The target was dual specificity protein phosphatase 15, from vertebrates.

Target sequence: MPNHKLPGTLFQVLDGLFLGNIRDSTDKEALQANNITHILSIHDTAREALEGITYLCIQAVDTPYQNITQHFKECIHFIHRCRLDGKCCLVHCLAGVSRSVTVVVAYMMTVTELTCEEALFAVKAARSCANPNLGFQQQLQIFQVTDLTEDISKCVRIRMKLRGQVGCVTKTN

Starting nanobody, numbered sequentially along the chain: QVQLVESGGGLVQAGGSLRLSCAASGSIANADFLGWYRQAPGKQRELVAAILIGGPIIYADSVKGRFTLSRDNAKNTVYLQMNSLKPEDTAVYYCNVLLITPYWGQGTQVTVSS

This is the structural model for those sequences.
Amino acid sequence: MPNHKLPGTLFQVLDGLFLGNIRDSTDKEALQANNITHILSIHDTAREALEGITYLCIQAVDTPYQNITQHFKECIHFIHRCRLDGKCCLVHCLAGVSRSVTVVVAYMMTVTELTCEEALFAVKAARSCANPNLGFQQQLQIFQVTDLTEDISKCVRIRMKLRGQVGCVTKTN
Amino acid sequence: QVQLVESGGGLVQAGGSLRLSCAASGSIANADFLGWYRQAPGKQRELVAAILIGGPIIYADSVKGRFTLSRDNAKNTVYLQMNSLKPEDTAVYYCNVLLITPYWGQGTQVTVSS
């Protein structure tokens, strides 16, 4: 079975969803090898670095007091749209440990019914250094109980139906 | 689009065993996530066990050592072997497959009598 570990520091978390650090985000050879066409950059100087890539750039610092929840909906839609289109997305921050991991955990919690702890465990299985700061972990726990069950889940479900994607099963809850 | 059909549920005495099966109508070889959730009356649905992309398996703490999750890609089937069953394992068990989007079975009842 192909494993999640790939050349360099890129790690596949889900089919078409990768985590990495800032060097991975400009490693053209690794990006091409993994068919990455979308980059979600989340760190304090996030900007579009390469031509021919579809970007979402989010300014965020790696501190417990940074409100990262405010970006979850936008980030989740960017990732999910990319994957529904059959394309591949890299989510990265500076070190690929805290900010980018937090976004991917929020995404996994949205498309599954995993708790924050379960989703983080799954991400650590793919990228062992994954370790969101404690404030981000708290924000994920709040997201688990307040936002996930209502607005974002409805938006994802509605987009799937409107776009005619595979899957007759709707999320229940 | 993938349809999931669970089987193998039923009534069993405490200490007994059951094997749940989830047959998918399409390929599950590239699934992001394959597993089982359960929901007891009056409780929230919870993860029981899941196979992640790349092969790691997660088990809920309450079932570790008693339940074994496996897959047969040739048959597009996921199995949950449940041993040493307890009354608190009584629930509806749902198969879940993530192929970019989540697919759910209709659920199968497991009842463990004391």

All structures and effects on binding described here came from a structure prediction model, and none was measured in a laboratory.

The first round made the change I58L in the binder's CDR2, and it came out ahead in the prediction. Ile58 had rested against Phe121 on a target helix. Leucine kept that contact and also reached Glu118, about one turn away along the same helix. The two side chains are isomers, but leucine branches farther from the backbone, which probably let it cover this surface more fully. The Leu58 design became the baseline.

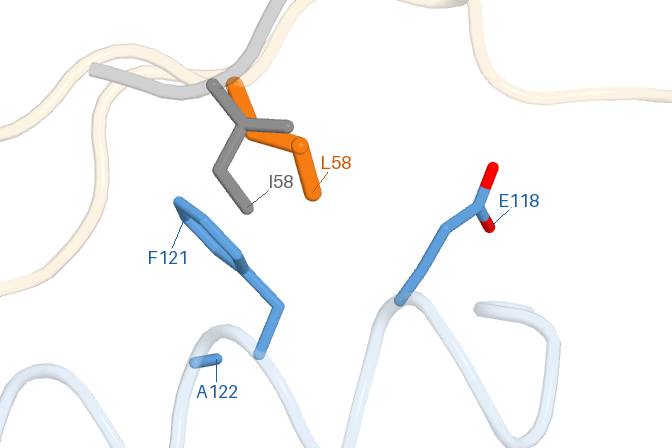
I58L beside target residues Glu118, Phe121 and Ala122, with the old side chain in gray, the new one in orange and the target's residues in blue. In every panel, a dashed line is a polar contact in that particular model; only those that persist from model to model count as bonds in the text.

The change I100V, in CDR3, was predicted to be harmless, though it brought no gain. Valine lay against the target's Arg83 and Leu84 just as isoleucine had, and the binder's Asp32 drew into closer contact with target Asp15. The extra carbon of isoleucine was apparently dispensable at this patch. The baseline kept Ile100.

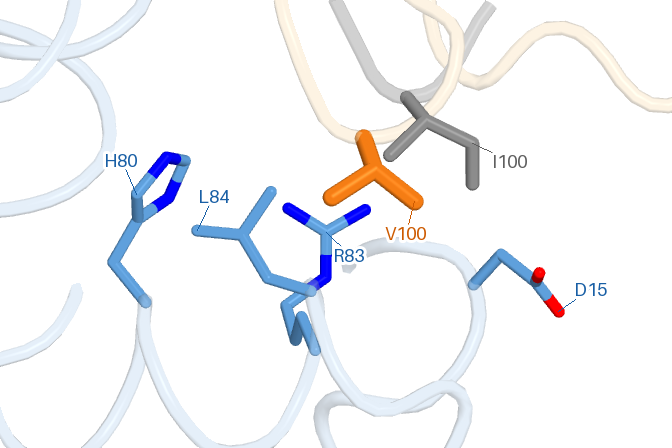
I100V with target residues Asp15, His80, Arg83 and Leu84.

With P102W, also in CDR3, the design fell far behind in the prediction. Pro102 had only grazed the target's Val111, and with tryptophan in its place the model could not position the nanobody with confidence. So slight a contact does not explain the loss. The large indole may have lacked room, or the loop may have depended on proline's restricted backbone. Proline stayed.

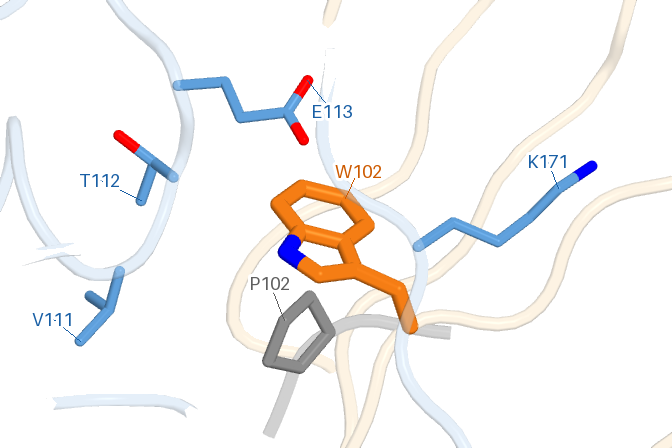
P102W with target residues Val111, Thr112, Glu113 and Lys171.

In CDR1, F33V left the design about level by the score. Phe33 had leaned on the target's Leu114, whereas the smaller valine gave up that contact and merely brushed target Leu14. Elsewhere, the binder's Ile53 picked up a contact with target Val13. The aromatic ring seemed unnecessary, at least when another nonpolar group replaced it. The baseline was left as it was.

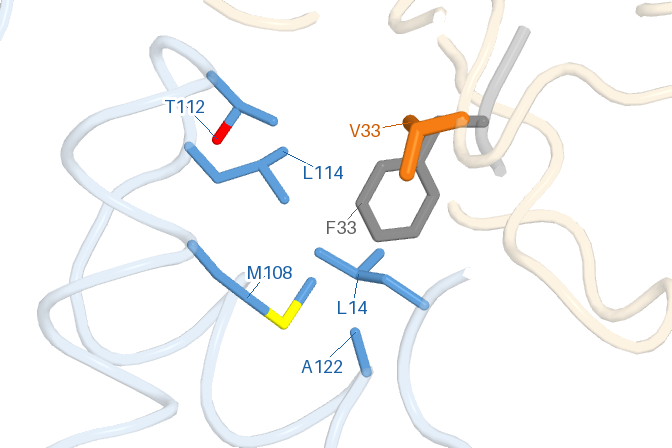
F33V with target residues Leu14, Met108, Thr112, Leu114 and Ala122.

The next round tried F33R at the same position, and the result was expected to be a much weaker binder. The contact between Phe33 and the target's Leu114 gave way to a complex with no reliable arrangement. Since valine had been tolerated, loss of the ring was an unlikely cause. More plausibly, a long, charged side chain was ill suited to a site among target leucines, where it would have to shed water. The change was discarded.

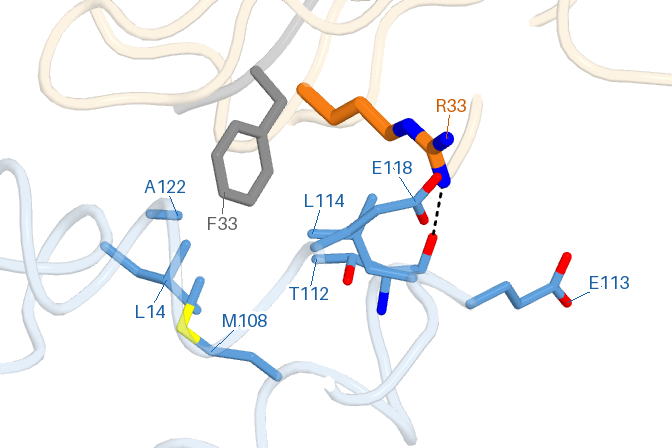
F33R with target residues Leu14, Met108, Thr112, Glu113, Leu114, Glu118 and Ala122.

The neighboring CDR1 change D32Y was predicted to be very harmful. Asp32 had sat against the target's Leu14, formed a hydrogen bond to the backbone of Asp15 and made a salt bridge with Arg83. The tyrosine variant yielded no trustworthy docking. A bulky, neutral phenol cannot replace a short carboxylate in a salt bridge, and it probably could not meet the backbone at the same distance either. Asp32 was retained.

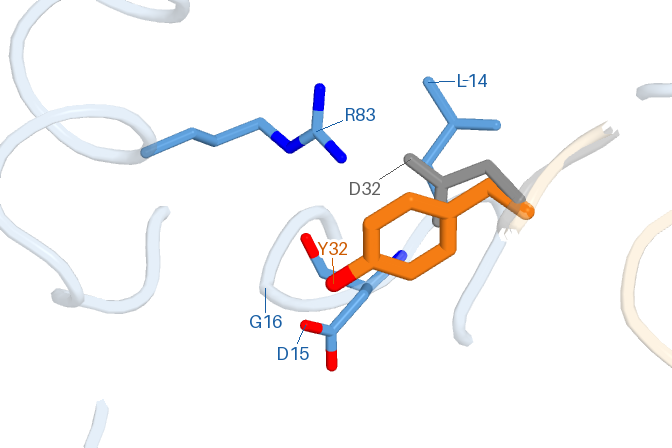
D32Y, laid onto the earlier design's pose, with target residues Leu14, Asp15, Gly16 and Arg83.

Back in CDR2, L52F proved far superior by the score. Leu52 had touched the target's Phe121 and Ala122, and phenylalanine held both while extending to Leu114. The binder's Ile53 also gained contact with target Val13, and its Pro56 with target Ala125. The broad, flat ring probably filled a nonpolar hollow that leucine had only partly occupied, helping the rest of the loop to settle. This design, carrying Phe52 and Leu58, became the baseline.

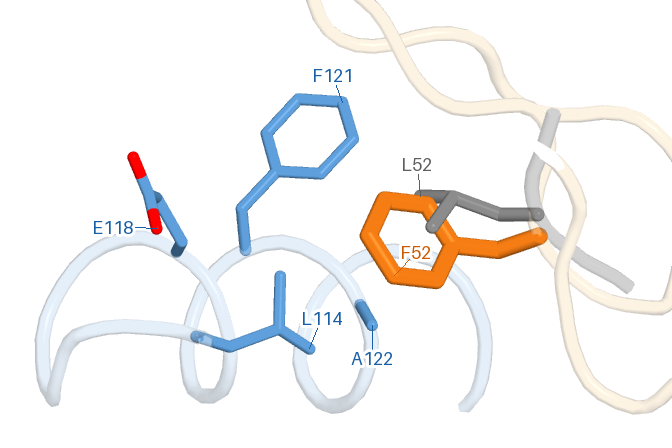
L52F with target residues Leu114, Glu118, Phe121 and Ala122.

The CDR3 change T101K came out behind in the prediction. Thr101 had been in contact with the target's Met160, but lysine found no lasting partner. The binder's Leu98 also lost its hold on target Val111, although Ile53 gained a contact with target Gln12. A flexible, charged side chain was probably a poor match for the greasy methionine and may have unsettled the nearby part of the loop. Threonine remained in the baseline.

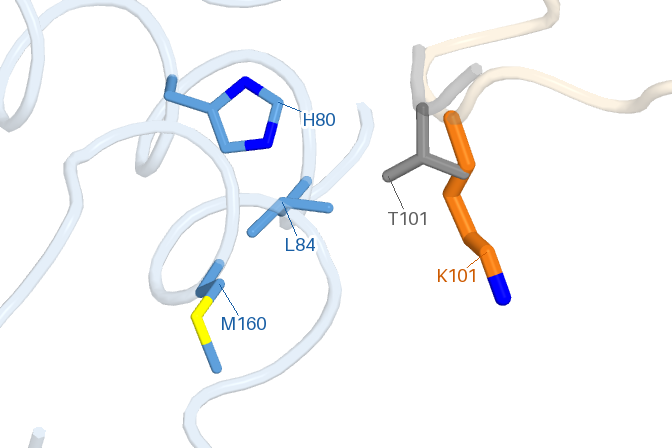
T101K with target residues His80, Leu84 and Met160.

In CDR1, N30K made no appreciable difference to the prediction. Asparagine and lysine alike only skimmed the target's Asp15. Opposite charges might have suggested a salt bridge, but none appeared, perhaps because this position lay at the rim of the interface, where water competes well for charged groups. The change was not carried forward.

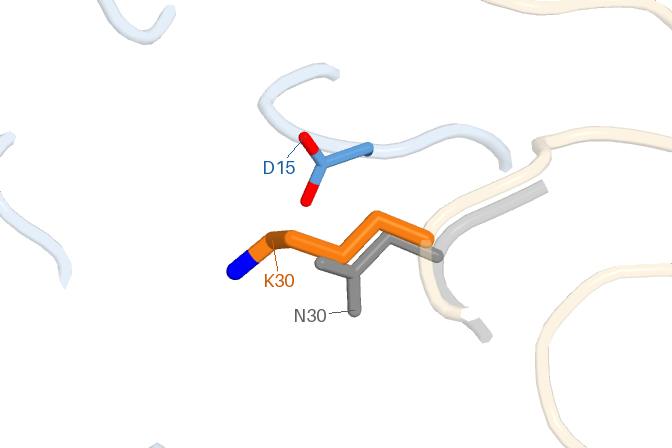
N30K with target residue Asp15.

The CDR2 variant F52N was far inferior by the score. Where phenylalanine had spanned the target's Leu114, Phe121 and Ala122, asparagine kept only a faint touch on Ala122. The damage spread along the loop, as the binder's Ile53 parted from target Val13 and its Leu58 from target Glu118. A small polar amide presumably could neither fill this nonpolar site nor support its neighbors. The baseline kept Phe52.

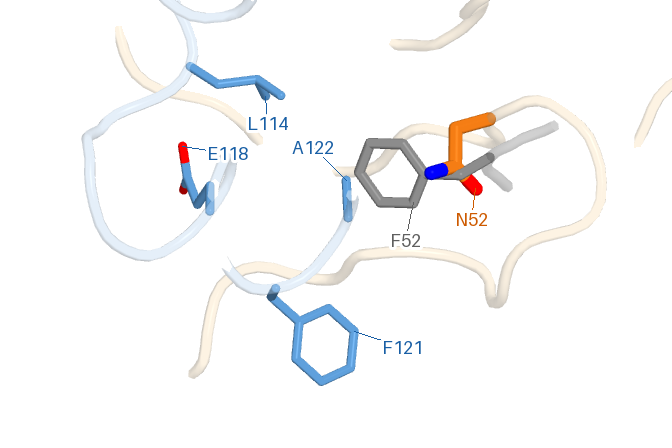
F52N with target residues Leu114, Glu118, Phe121 and Ala122.

The following round combined F33V in CDR1 with T101I in CDR3, and the pair was predicted to be helpful. As before, Val33 traded the contact with the target's Leu114 for a light one with Leu14. Ile101 met target Met160, as threonine had. Isoleucine shares threonine's branching near the backbone but is larger and wholly nonpolar, which should suit a methionine partner and would fit the poor result with lysine.

F33V alone had been neutral, hinting that T101I supplied the gain. That comparison preceded the arrival of Phe52, however, and T101I was never tried alone, so the credit belonged to the pair. Both changes entered the baseline.

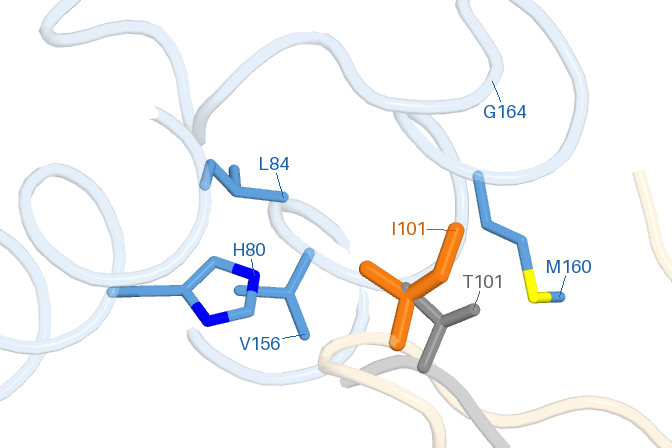
T101I with target residues His80, Leu84, Val156, Met160 and Gly164.

Tried on this baseline, I100V again came out about even in the prediction. Both side chains lay against the target's Arg83 and Leu84. The agreement between two backgrounds suggested that either branched nonpolar residue could serve against the leucine and the hydrocarbon stem of the arginine. Ile100 was left in place.

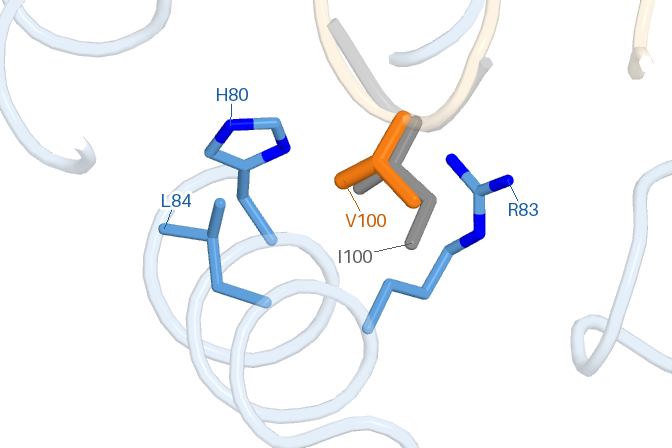
I100V with target residues His80, Arg83 and Leu84.

A similar trim in CDR2, I53V, gave a design expected to bind about as well as the baseline. Ile53 had run along the target's Val13, Leu14 and Asp15, and valine fell short only of Asp15. The contacts with the nonpolar strand residues survived and were probably the ones that mattered. The baseline continued with isoleucine.

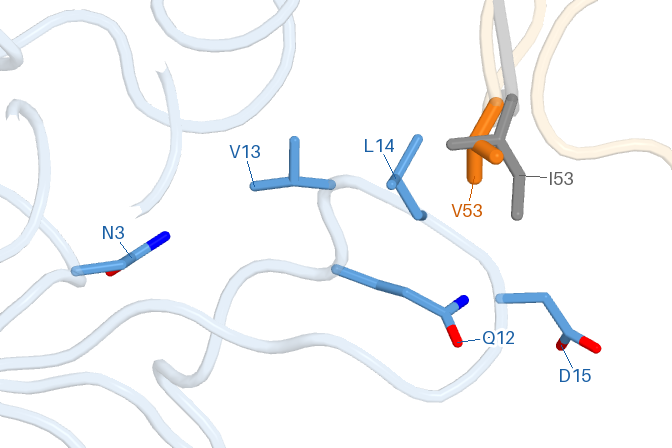
I53V with target residues Asn3, Gln12, Val13, Leu14 and Asp15.

The change F52Y was predicted to do severe harm. Phenylalanine had nestled among the target's Leu114, Phe121 and Ala122, but with tyrosine the model no longer settled on a dependable complex. The two residues differ only by a hydroxyl. The likeliest reading was that the ring's tip faced a snug, nonpolar space with no room or hydrogen-bonding partner for that group. Phe52 stayed.

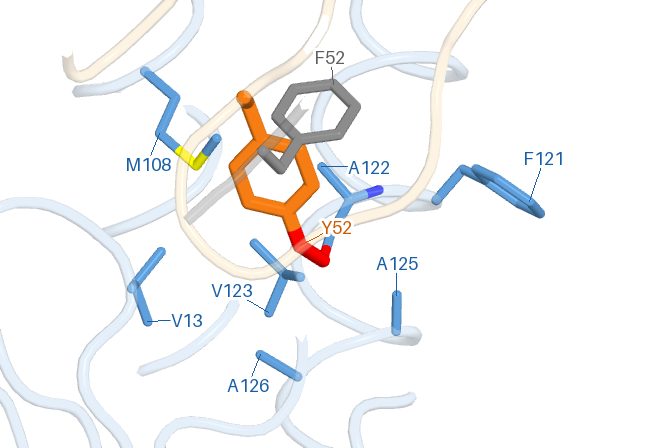
F52Y with target residues Val13, Met108, Phe121, Ala122, Val123, Ala125 and Ala126.

With L58P, the nanobody was expected to be a far weaker binder. Proline still touched the target's Phe121 but lost leucine's reach to Glu118. The binder's Phe52 shifted away from target Phe121 and onto Met108, while its Ile53 lost target Val13. Isoleucine had also lacked the Glu118 contact at much less cost, so proline probably did additional harm by distorting the CDR2 backbone, which it constrains and deprives of an amide hydrogen. Leu58 was kept.

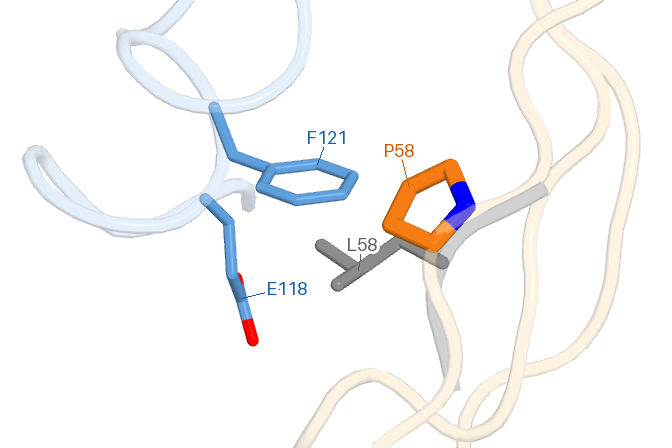
L58P with target residues Glu118 and Phe121.

Another CDR2 change, G54D, landed well behind in the prediction, by a large margin. Gly54 had made no consistent contact with the target, yet the aspartate variant could not be docked with any certainty. Lost contacts therefore offered no explanation. Glycine may have permitted a turn that other residues find difficult, or the added side chain and charge may have been unwelcome so near the target. The baseline kept glycine.

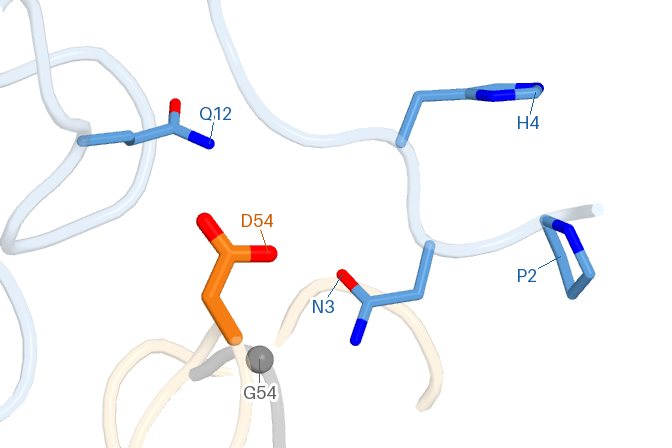
G54D with target residues Pro2, Asn3, His4 and Gln12.

The change F52V left the design greatly inferior by the score. Of phenylalanine's target partners, valine retained Ala122 but reached neither Leu114 nor Phe121, and the binder's Ile53 again lost target Val13. Nonpolar character alone was evidently not enough. Taken together, the variants suggested that valine and asparagine were too short, leucine filled part of the site, phenylalanine fitted it, and tyrosine added a hydroxyl it could not accommodate. The change was dropped.

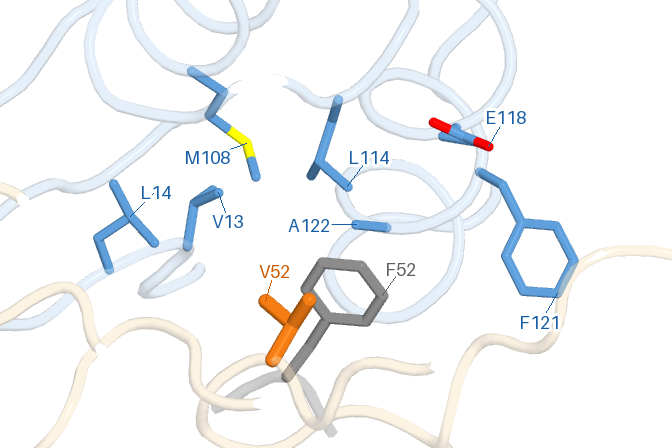
F52V with target residues Val13, Leu14, Met108, Leu114, Glu118, Phe121 and Ala122.

The best design overall carried F33V, L52F, L58 in place of Ile58, and T101I. It came out far ahead of the starting nanobody in the prediction, with a confidently modelled interface.

Its sequence was: QVQLVESGGGLVQAGGSLRLSCAASGSIANADVLGWYRQAPGKQRELVAAIFIGGPILYADSVKGRFTLSRDNAKNTVYLQMNSLKPEDTAVYYCNVLLIIPYWGQGTQVTVSS

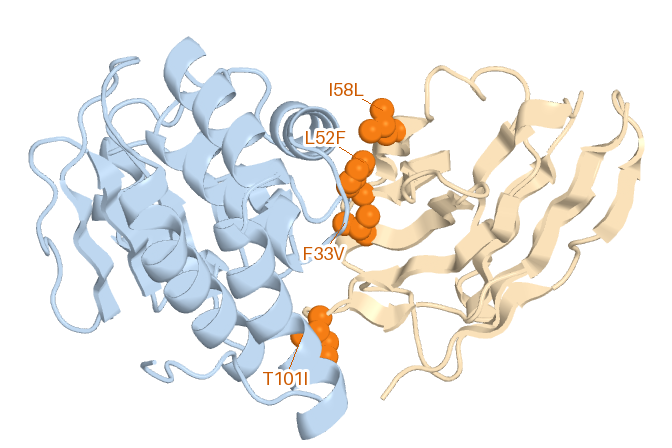
The whole final complex, with the target in pale blue, the binder in pale orange and the side chains that differ from the start as orange spheres.

Against this target, the predictions favored a closely fitted nonpolar CDR2. Binder position 52 was especially demanding, calling for phenylalanine against the target's Leu114, Phe121 and Ala122. Leucine was preferred at position 58, over target Glu118 and Phe121, while either isoleucine or valine served at position 53, along target Val13 and Leu14. In CDR3, the predictions accepted isoleucine or valine at position 100, against target Arg83 and Leu84. They favored isoleucine at 101, against target Met160, though only as tested together with valine at 33.

Polar contacts flanked this surface. The predictions favored keeping the binder's Asp32 for the target's Arg83 and Asp15 backbone. In the framework, Arg45 formed a salt bridge with target Glu113, which Tyr37 and Trp104 also touched. These residues, like Leu47, Pro56 and Leu98, were part of the modelled interface but were never varied.

The predictions argued against positive charge at binder positions 33 and 101, smaller or polar side chains at 52, tyrosine at 32 and proline at 58. They also favored leaving Gly54 and Pro102 alone, since residues that had made little contact when they were changed could still be costly to replace.